Substitutions in a minibinder against a Nudix hydrolase domain-containing protein

The starting design was a 94-residue minibinder that laid its strands and loops against a glutamate-rich face of its target, a Nudix hydrolase domain-containing protein. Every structure here was predicted, and every outcome was computed from those models rather than measured.

Target sequence: MPEKEIVFGEKEAGKPYKSRYGAYVVLPNEKNEVILVQAPNGAYFLPGGEIEPNESKEEAIQRELIEELGFEGEIAEYLGEAVEYFYSRHRDTFYHHPGYFYLMTQWKKVCEPTEETNQLSWHTPEEAIQRLKRGSHKWAVEQWLAK

Starting binder: GRLATLSPAGRRALERGYPAIVNVREPGRPLRSVALSRERMRALAFAFRVGEIRSEAEFERAVERELRRRLREAGLDASLPIKLVILRPKRYRD

Folding the sequences together gives this model.
């Protein structure tokens, strides 16, 4: 049987979509709360972002961990792939955004993050699912909970 | 090489205090990554810009020494394949 593609967001007919690939991490603490990154506009995301040229998924996650959290950590396992369709106002671009999601259970803070405009906070899994902006990010937290 | 991100743009970023990380690839293991000392890397970039470090080869050797020091502190094998990455802040998250 063909594998089911997990898709979130609505693809608008007739719009030019650009593909960008992202890697993200569900990162729980010992109380099973997950850390979320809150953008200046108030939206919540999992730590992570776009995979750059010549960068593996794991390399992107490690880079984003330092940039957004100031964390070092070790990826525990792969949670899966989900696609998000969305529009970026600041880039004026419609995106087809496959996301690759990982679990990281071993981590430590080693420096201050370089992303000075974001805020960090810990959330219960249920709060995270309610607060996350992207359906694919909610889905990733749900995959972790189903383990 | 392994220090390819040490371009003039990379050196300027280091002097401004952006972090550098070292990705260490050990076959069969998840990627390991450590941050280099911002203070030490900034000092090296400044020393090169003002001529205290007189060549790219000398600069690369100094960065290599700091990289090995940090990997040893983290208990990582400095002979493993590594990749140096100099980070920049992102301005907006979608």
């Amino acid at each position: 049987m063909p594998e089911k593609e997990i898709v979130f967001g609505e693809k608008e007919a007739g719009k030019p979509y650009k593909s960008r690939y992202g890697a993200y991490v569900v990162l729980p603490n010992e109380k099973n709360e997950v850390i979320l990154v809150q953008a200046p506009n108030g939206a919540y995301f999992l730590p992570g972002g776009e995979i750059e040229p010549n960068e593996s998924k794991e390399e992107a996650i490690q880079r984003e961990l330092i940039e957004e959290l100031g964390f070092e950590g070790e990826i525990a396992e792969y949670l899966g792939e989900a696609v998000e369709y969305f529009y970026s106002r600041h880039r004026d671009t419609f995106y087809h955004h496959p996301g690759y999601f990982y679990l990281m259970t071993q981590w430590k803070k080693v420096c201050e993050p370089t992303e000075e405009t974001n805020q960090l906070s810990w959330h219960t899994p249920e709060e995270a699912i309610q607060r996350l902006k992207r359906g694919s990010h909610k889905w990733a937290v749900e995959q972790w909970l189903a383990k | 090489g392994r220090l390819a991100t040490l371009s003039p743009a990379g050196r300027r970023a280091l002097e401004r205090g952006y972090p550098a990380i070292v990705n260490v690839r050990e076959p069969g293991r998840p990627l390991r990554s450590v941050a280099l000392s911002r203070e030490r890397m900034r000092a090296l970039a400044f020393a090169f810009r003002v001529g205290e470090i007189r060549s790219e080869a000398e600069f690369e050797r100094a960065v290599e020494r700091e990289l090995r020091r940090r990997l040893r502190e983290a208990g990582l094998d400095a002979s493993l394949p590594i990749k140096l990455v100099i980070l920049r802040p992102k301005r907006y998250r979608d």

Binder residues Ile21, Leu31, Ser33 and Leu87 rested on the target helix spanning Glu58 to Glu68. Around them, the binder's Arg70, Lys83 and Lys90 formed salt bridges with target Glu72, Glu59 and Glu64, respectively. In the binder's tail, Tyr92 met target His90, Arg93 lay against target Phe45 and paired with Glu68, and Asp94 paired with target Arg91. Each mutant was made from, and compared with, the best design so far, called the baseline.

The first mutant changed Asn23 to Leu and Met41 to Arg. Asn23, in the binder's first strand, grazed target Glu59 and Gln62, while Met41, in its second helix, had no lasting target contact. Computed binding went down sharply, and the binder could not be placed reliably. Either substitution, or both, could have been responsible.

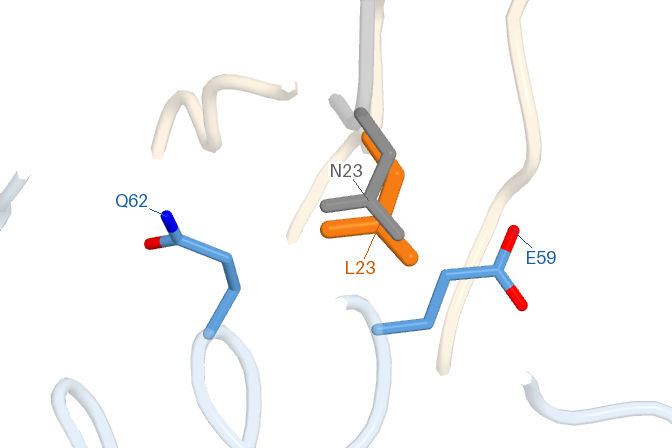
Asn23 to Leu is shown with target Glu59 and Gln62, with the old side chain gray, the new one orange and target residues blue. The close-ups each come from a single predicted structure, whose polar contacts are dashed; the discussion ignores those that don't recur across predictions.

Next came Ala4 to Arg, at a binder loop position that did not engage the target. This mutant came out ahead in the prediction and became the baseline. Arg4 found no stable partner either, and binder Arg93 lost a hydrogen bond to the backbone of target Leu46. The contacts did not explain the gain, though extra positive charge may have suited the acidic surface.

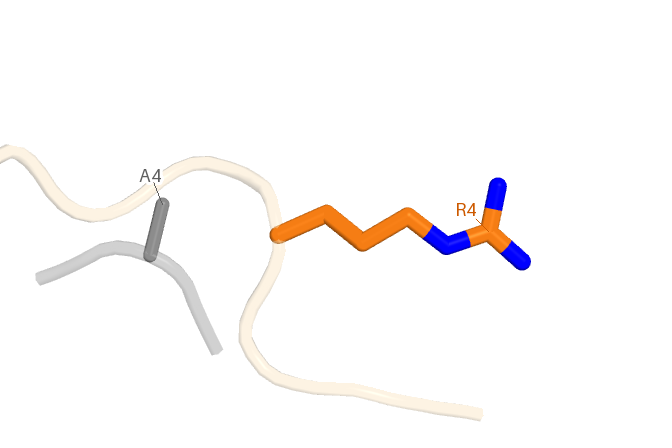
Ala4 to Arg is shown with the old binder laid onto the new pose and no target residue close enough to draw.

Lys83 to Asp altered a residue in the binder's third strand that paired with target Glu59 and hydrogen-bonded to the backbone of target Asn54. The result was a large predicted loss. Asp83 made neither interaction and put a negative charge beside Glu59. Trading attraction for repulsion probably outweighed a new contact between binder Ala35 and target Ile66.

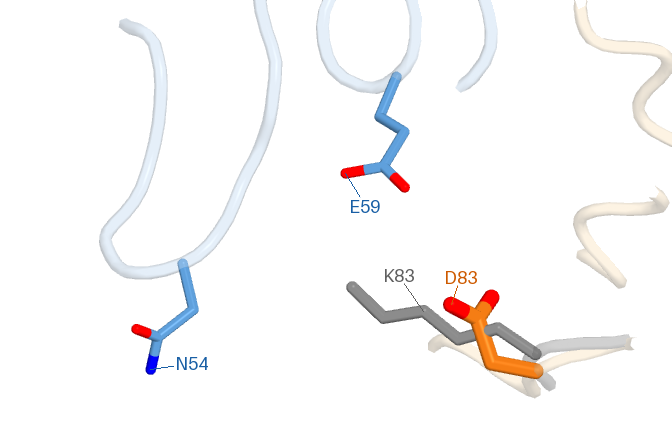
Lys83 to Asp is shown with target Asn54 and Glu59.

Another mutant combined Leu31 to Tyr with Arg32 to Val. The binder's loop residue Leu31 had nestled against target Glu58 and Glu59, and Arg32, in its second strand, had formed a salt bridge with target Glu74. The modelled interaction became much weaker, leaving no dependable arrangement in which to examine either side chain.

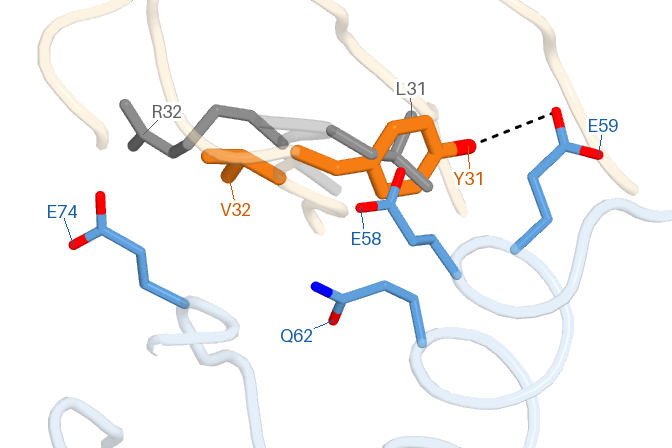
Leu31 to Tyr and Arg32 to Val are shown with target Glu58, Glu59, Gln62 and Glu74.

Leu31 to Tyr was then made alone, again replacing the side chain that lay on target Glu58 and Glu59. It too fell far behind in the prediction, without a trustworthy complex. Tyrosine was therefore sufficient for a large loss, perhaps because its ring and hydroxyl did not fit where leucine had.

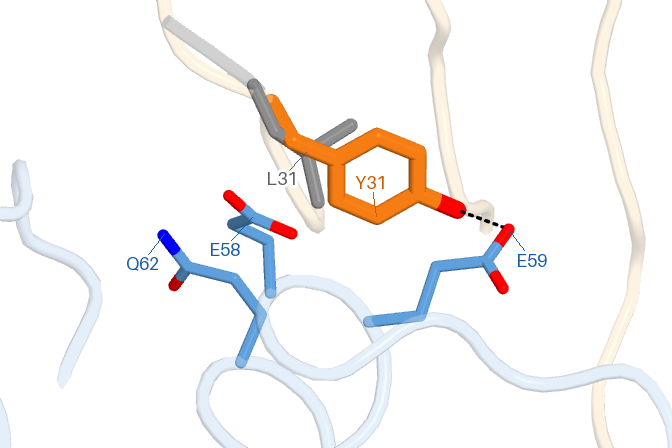
Leu31 to Tyr is shown with target Glu58, Glu59 and Gln62.

Leu31 to Phe put a ring without a hydroxyl at the same contact with target Glu58 and Glu59. Computed binding went down, though less than with tyrosine. Phe31 touched both glutamates and target Gln62, but binder Val34 lost its packing against target Glu72, as did binder Lys90 against target Glu115. The bulkier side chain may have shifted the rest of the interface.

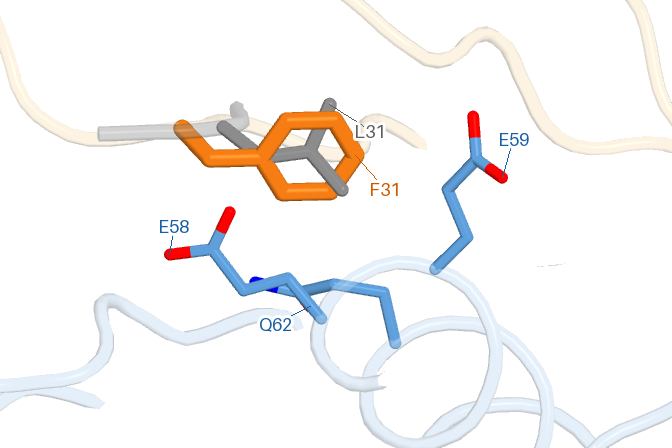
Leu31 to Phe is shown with target Glu58, Glu59 and Gln62.

Asn23 to Leu returned as a single substitution, at the binder position that lightly brushed target Glu59 and Gln62. It was predicted to be harmful. Leu23 settled against Glu59, binder Arg29 gained a salt bridge to target Glu74, and binder Ser33 gained a hydrogen bond to Gln62, while binder Val34 parted from target Glu72. These mixed changes offered no clear explanation, and showed that added contacts need not improve a prediction.

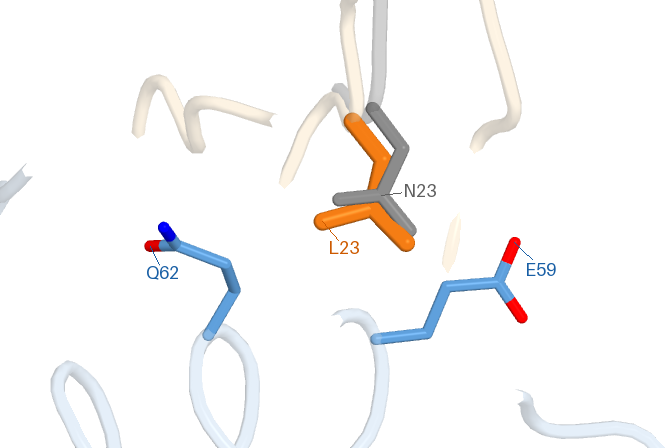
Asn23 to Leu is shown beside target Glu59 and Gln62.

Arg25 to Ala was paired with Arg32 to His. The binder's Arg25, in a loop, had made a salt bridge to target Glu59, and its Arg32 another to target Glu74. A large predicted loss followed, and the binder's placement became uncertain. Removing positive charges facing an acidic surface was a plausible cause, but the shares of the two substitutions were unknown.

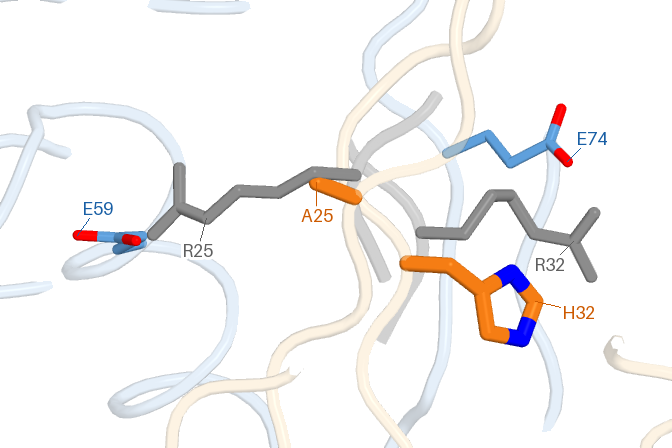
Arg25 to Ala and Arg32 to His are shown with target Glu59 and Glu74.

Arg25 to Pro replaced the same partner of target Glu59, this time alongside Leu67 to Ala, off the interface in the binder's third helix. The modelled interaction weakened. Pro25 held no contact with the target, and binder Ile21 left target Arg63, although the backbone of binder Leu31 gained a hydrogen bond to target Glu58. The missing salt bridge, a stiffer loop or poorer internal packing could each have contributed.

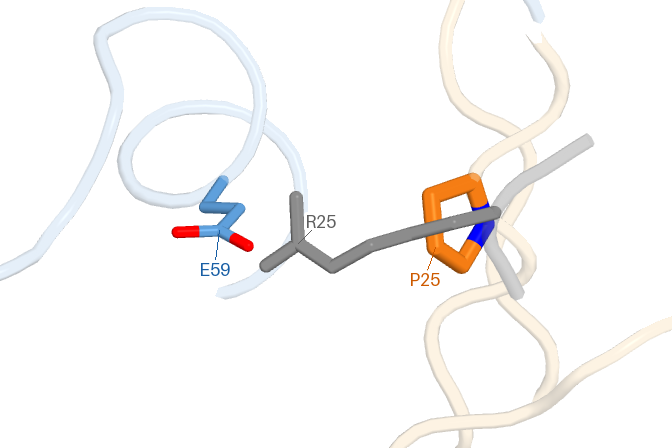
Arg25 to Pro is shown with target Glu59.

Leu31 to Asn exchanged the binder side chain resting on target Glu58 and Glu59 for a polar one of similar size. Computed binding dropped steeply, and no reliable complex emerged. Together with the aromatic mutants, this suggested that the site needed both leucine's shape and its hydrophobicity, probably to cover the carbon stems of the glutamates.

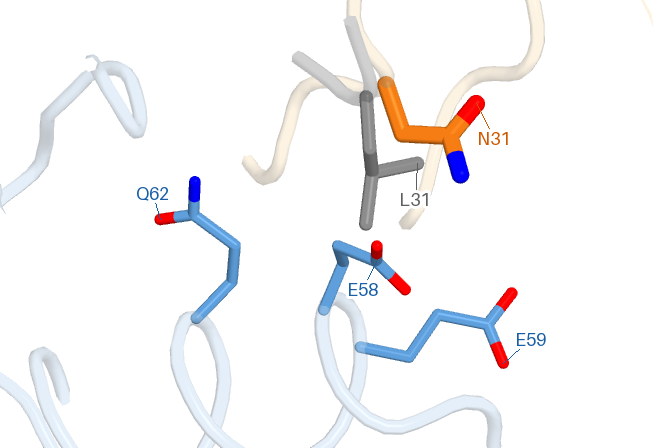
Leu31 to Asn is shown with target Glu58, Glu59 and Gln62.

Arg32 to Gln neutralized the binder residue that leaned on target Glu74 and paired with its charge. The substitution was predicted to be helpful and joined Arg4 in the baseline. Gln32 only skimmed Glu74, and binder Lys90 lost its packing against target Glu115. The contacts did not account for the gain, but the salt bridge at position 32 was evidently dispensable in the model.

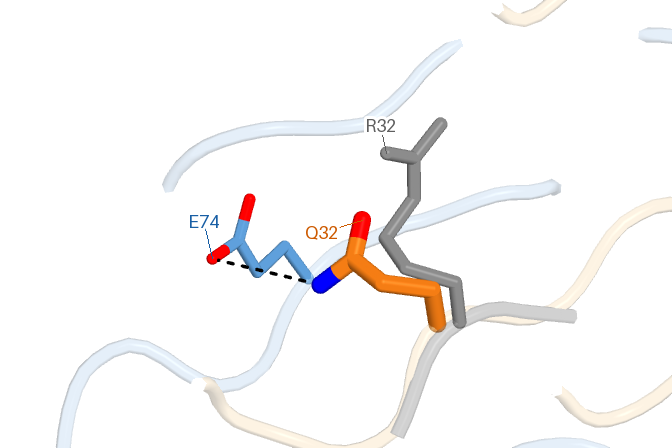
Arg32 to Gln is shown with target Glu74.

Asn23 to Tyr was then combined with Pro27 to Lys. Binder Asn23 still made only glancing contact with target Glu59 and Gln62, and Pro27, in a binder loop, had no regular partner. The modelled interaction grew stronger, and both substitutions were carried forward. Tyr23 lay against Glu59 and Gln62 and hydrogen-bonded to the Glu59 backbone, whereas Lys27 stayed free.

Elsewhere, binder Ser33 gained a hydrogen bond to target Gln62, binder Ser37 met target Cys111, and binder Arg38 bonded to the backbone of target Thr114, while binder Arg25 lost a salt bridge to target Glu58. Tyrosine offers both a packing surface and a hydrogen-bonding group, which might explain why it fared differently from leucine, but its effect was never separated from that of Lys27.

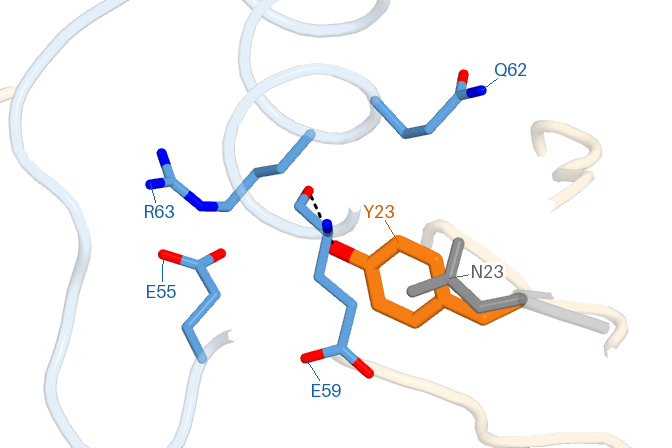
Asn23 to Tyr is shown with target Glu55, Glu59, Gln62 and Arg63.

The next mutant carried Arg25 to Ala and Ala45 to Asn. Binder Arg25 now scarcely reached target Glu59, and Ala45, in the binder's second helix, had no persistent target contact. The pair came out far behind in the prediction, with no credible bound structure to indicate which substitution mattered.

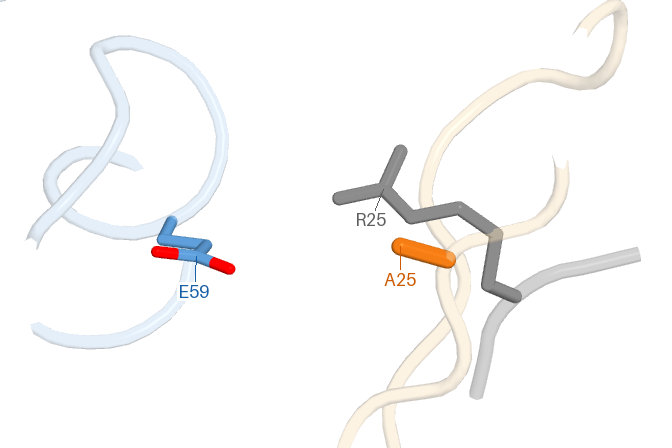
Arg25 to Ala is shown with target Glu59.

Arg65 to Ala shortened a side chain in the binder's third helix that lay outside the interface. Computed binding fell greatly, and the model could not position the binder with confidence. No direct contact explained this; the arginine may have supported the fold or supplied useful positive charge.

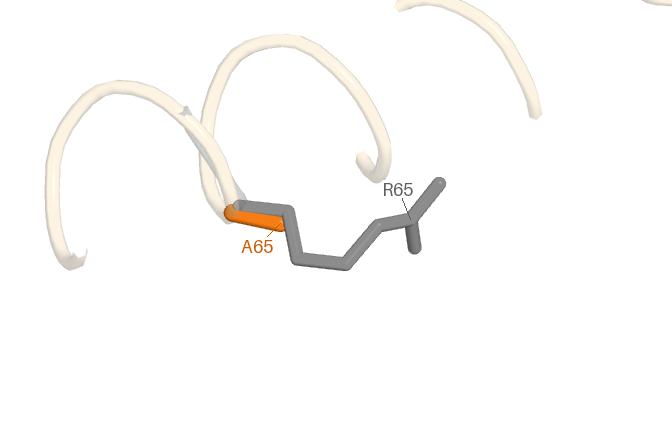
Arg65 to Ala is shown with the mutant laid onto the earlier design's pose and no target residue within drawing range.

Ala45 to Asn was also tested alone, at the binder helix position that lacked a target partner. It was predicted to be very harmful, and the complex was again ill defined. Asparagine is more polar than alanine and less suited to helices, so it may have disturbed the fold. Because it sufficed for a large loss, its earlier pairing with Arg25 to Ala said little about that arginine.

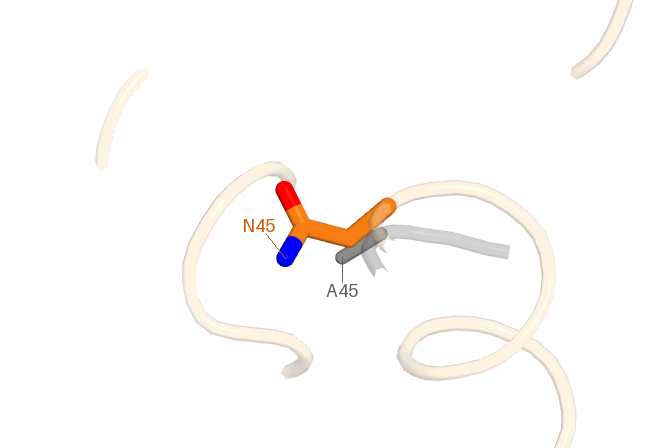
Ala45 to Asn is shown with no target residue near enough to draw.

Ser7 to Pro changed a binder loop residue that made no sustained contact with the target. Computed binding stayed about the same, and the baseline was kept. Pro7 did not engage the target either, and the loop apparently tolerated its more restricted backbone.

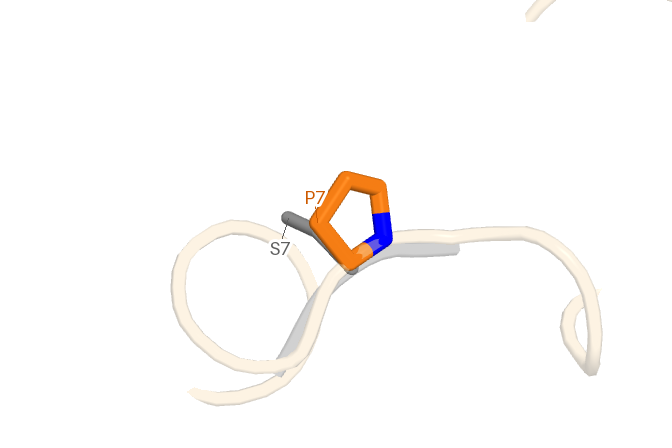
Ser7 to Pro is shown without target residues, none being close enough.

Gly10 to Val added a side chain in the binder's first helix, where glycine had no stable target contact. The modelled interaction weakened greatly, and no convincing placement remained. With no interface contact to explain the loss, one possibility was that the branched valine crowded the binder's own structure.

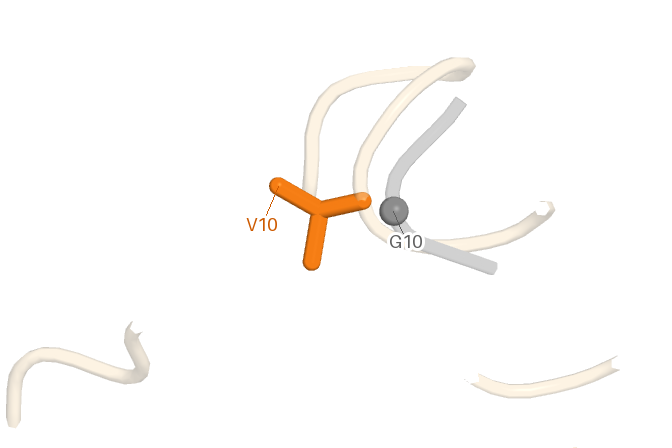
Gly10 to Val is shown with no target residue in drawing range.

Lys90 to Glu reversed the charge of a binder loop residue that, in this baseline, paired with target Glu64 and Glu67, touched target Glu115 and sat near the like charge of target Arg63. The substitution was predicted to be roughly harmless, but was not adopted. Glu90 kept no regular contact with the target. Relief of the repulsion from Arg63 may have offset the lost salt bridges, or those bridges may have contributed little.

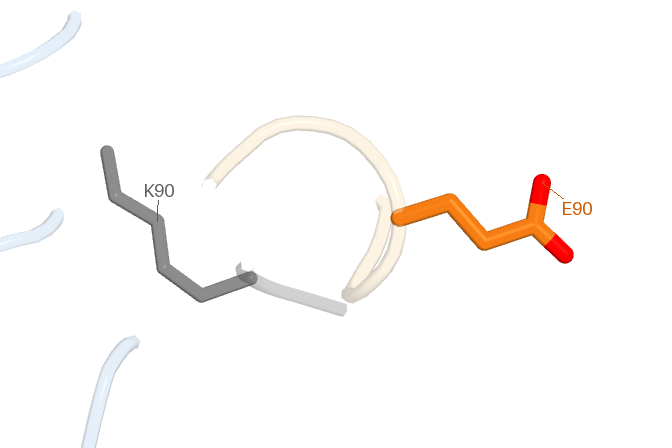
Lys90 to Glu is shown with the old binder laid onto the new pose and no target residue near enough to appear.

The best design overall carried Ala4 to Arg, Asn23 to Tyr, Pro27 to Lys and Arg32 to Gln. It came out far ahead of the start in the prediction, with a confidently modelled interface.

Final binder: GRLRTLSPAGRRALERGYPAIVYVREKGRPLQSVALSRERMRALAFAFRVGEIRSEAEFERAVERELRRRLREAGLDASLPIKLVILRPKRYRD

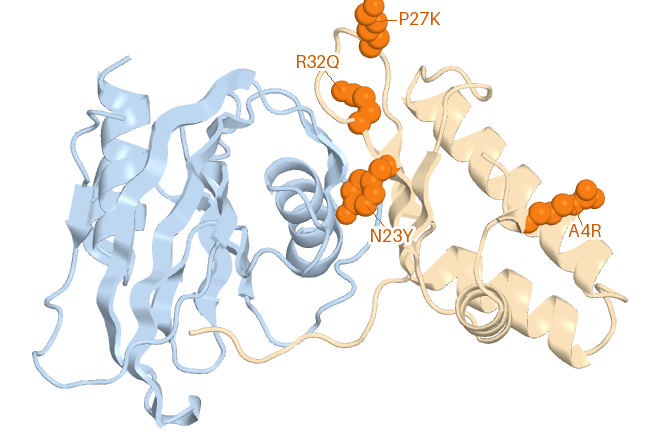
The whole final complex is shown with the target pale blue, the binder pale orange and the side chains that differ from the start as orange spheres.

The predictions favored a binder that covered the target's acidic helix with well-fitted side chains: leucine at binder position 31 against target Glu58 and Glu59, and tyrosine at 23, introduced together with Lys27, against target Glu59 and Gln62. Binder Ile21 and Leu87 covered target Arg63 and Ile66, and binder Arg70 and Arg93 paired with target Glu72 and Glu68, although these positions were never varied. The value of charge depended on location. Lysine was strongly preferred to aspartate at binder position 83, neutral glutamine was preferred to arginine at 32, where it hydrogen-bonded to target Glu74 in the final model, and position 90 accepted either charge.

The binder changes to avoid, according to the predictions, were aromatic rings or asparagine at 31, leucine at 23 and a negative charge at 83. Away from the interface, the models favored arginine at 4 and keeping the binder's Gly10, Ala45 and Arg65, where single substitutions brought large predicted losses despite the lack of any lasting contact with the target.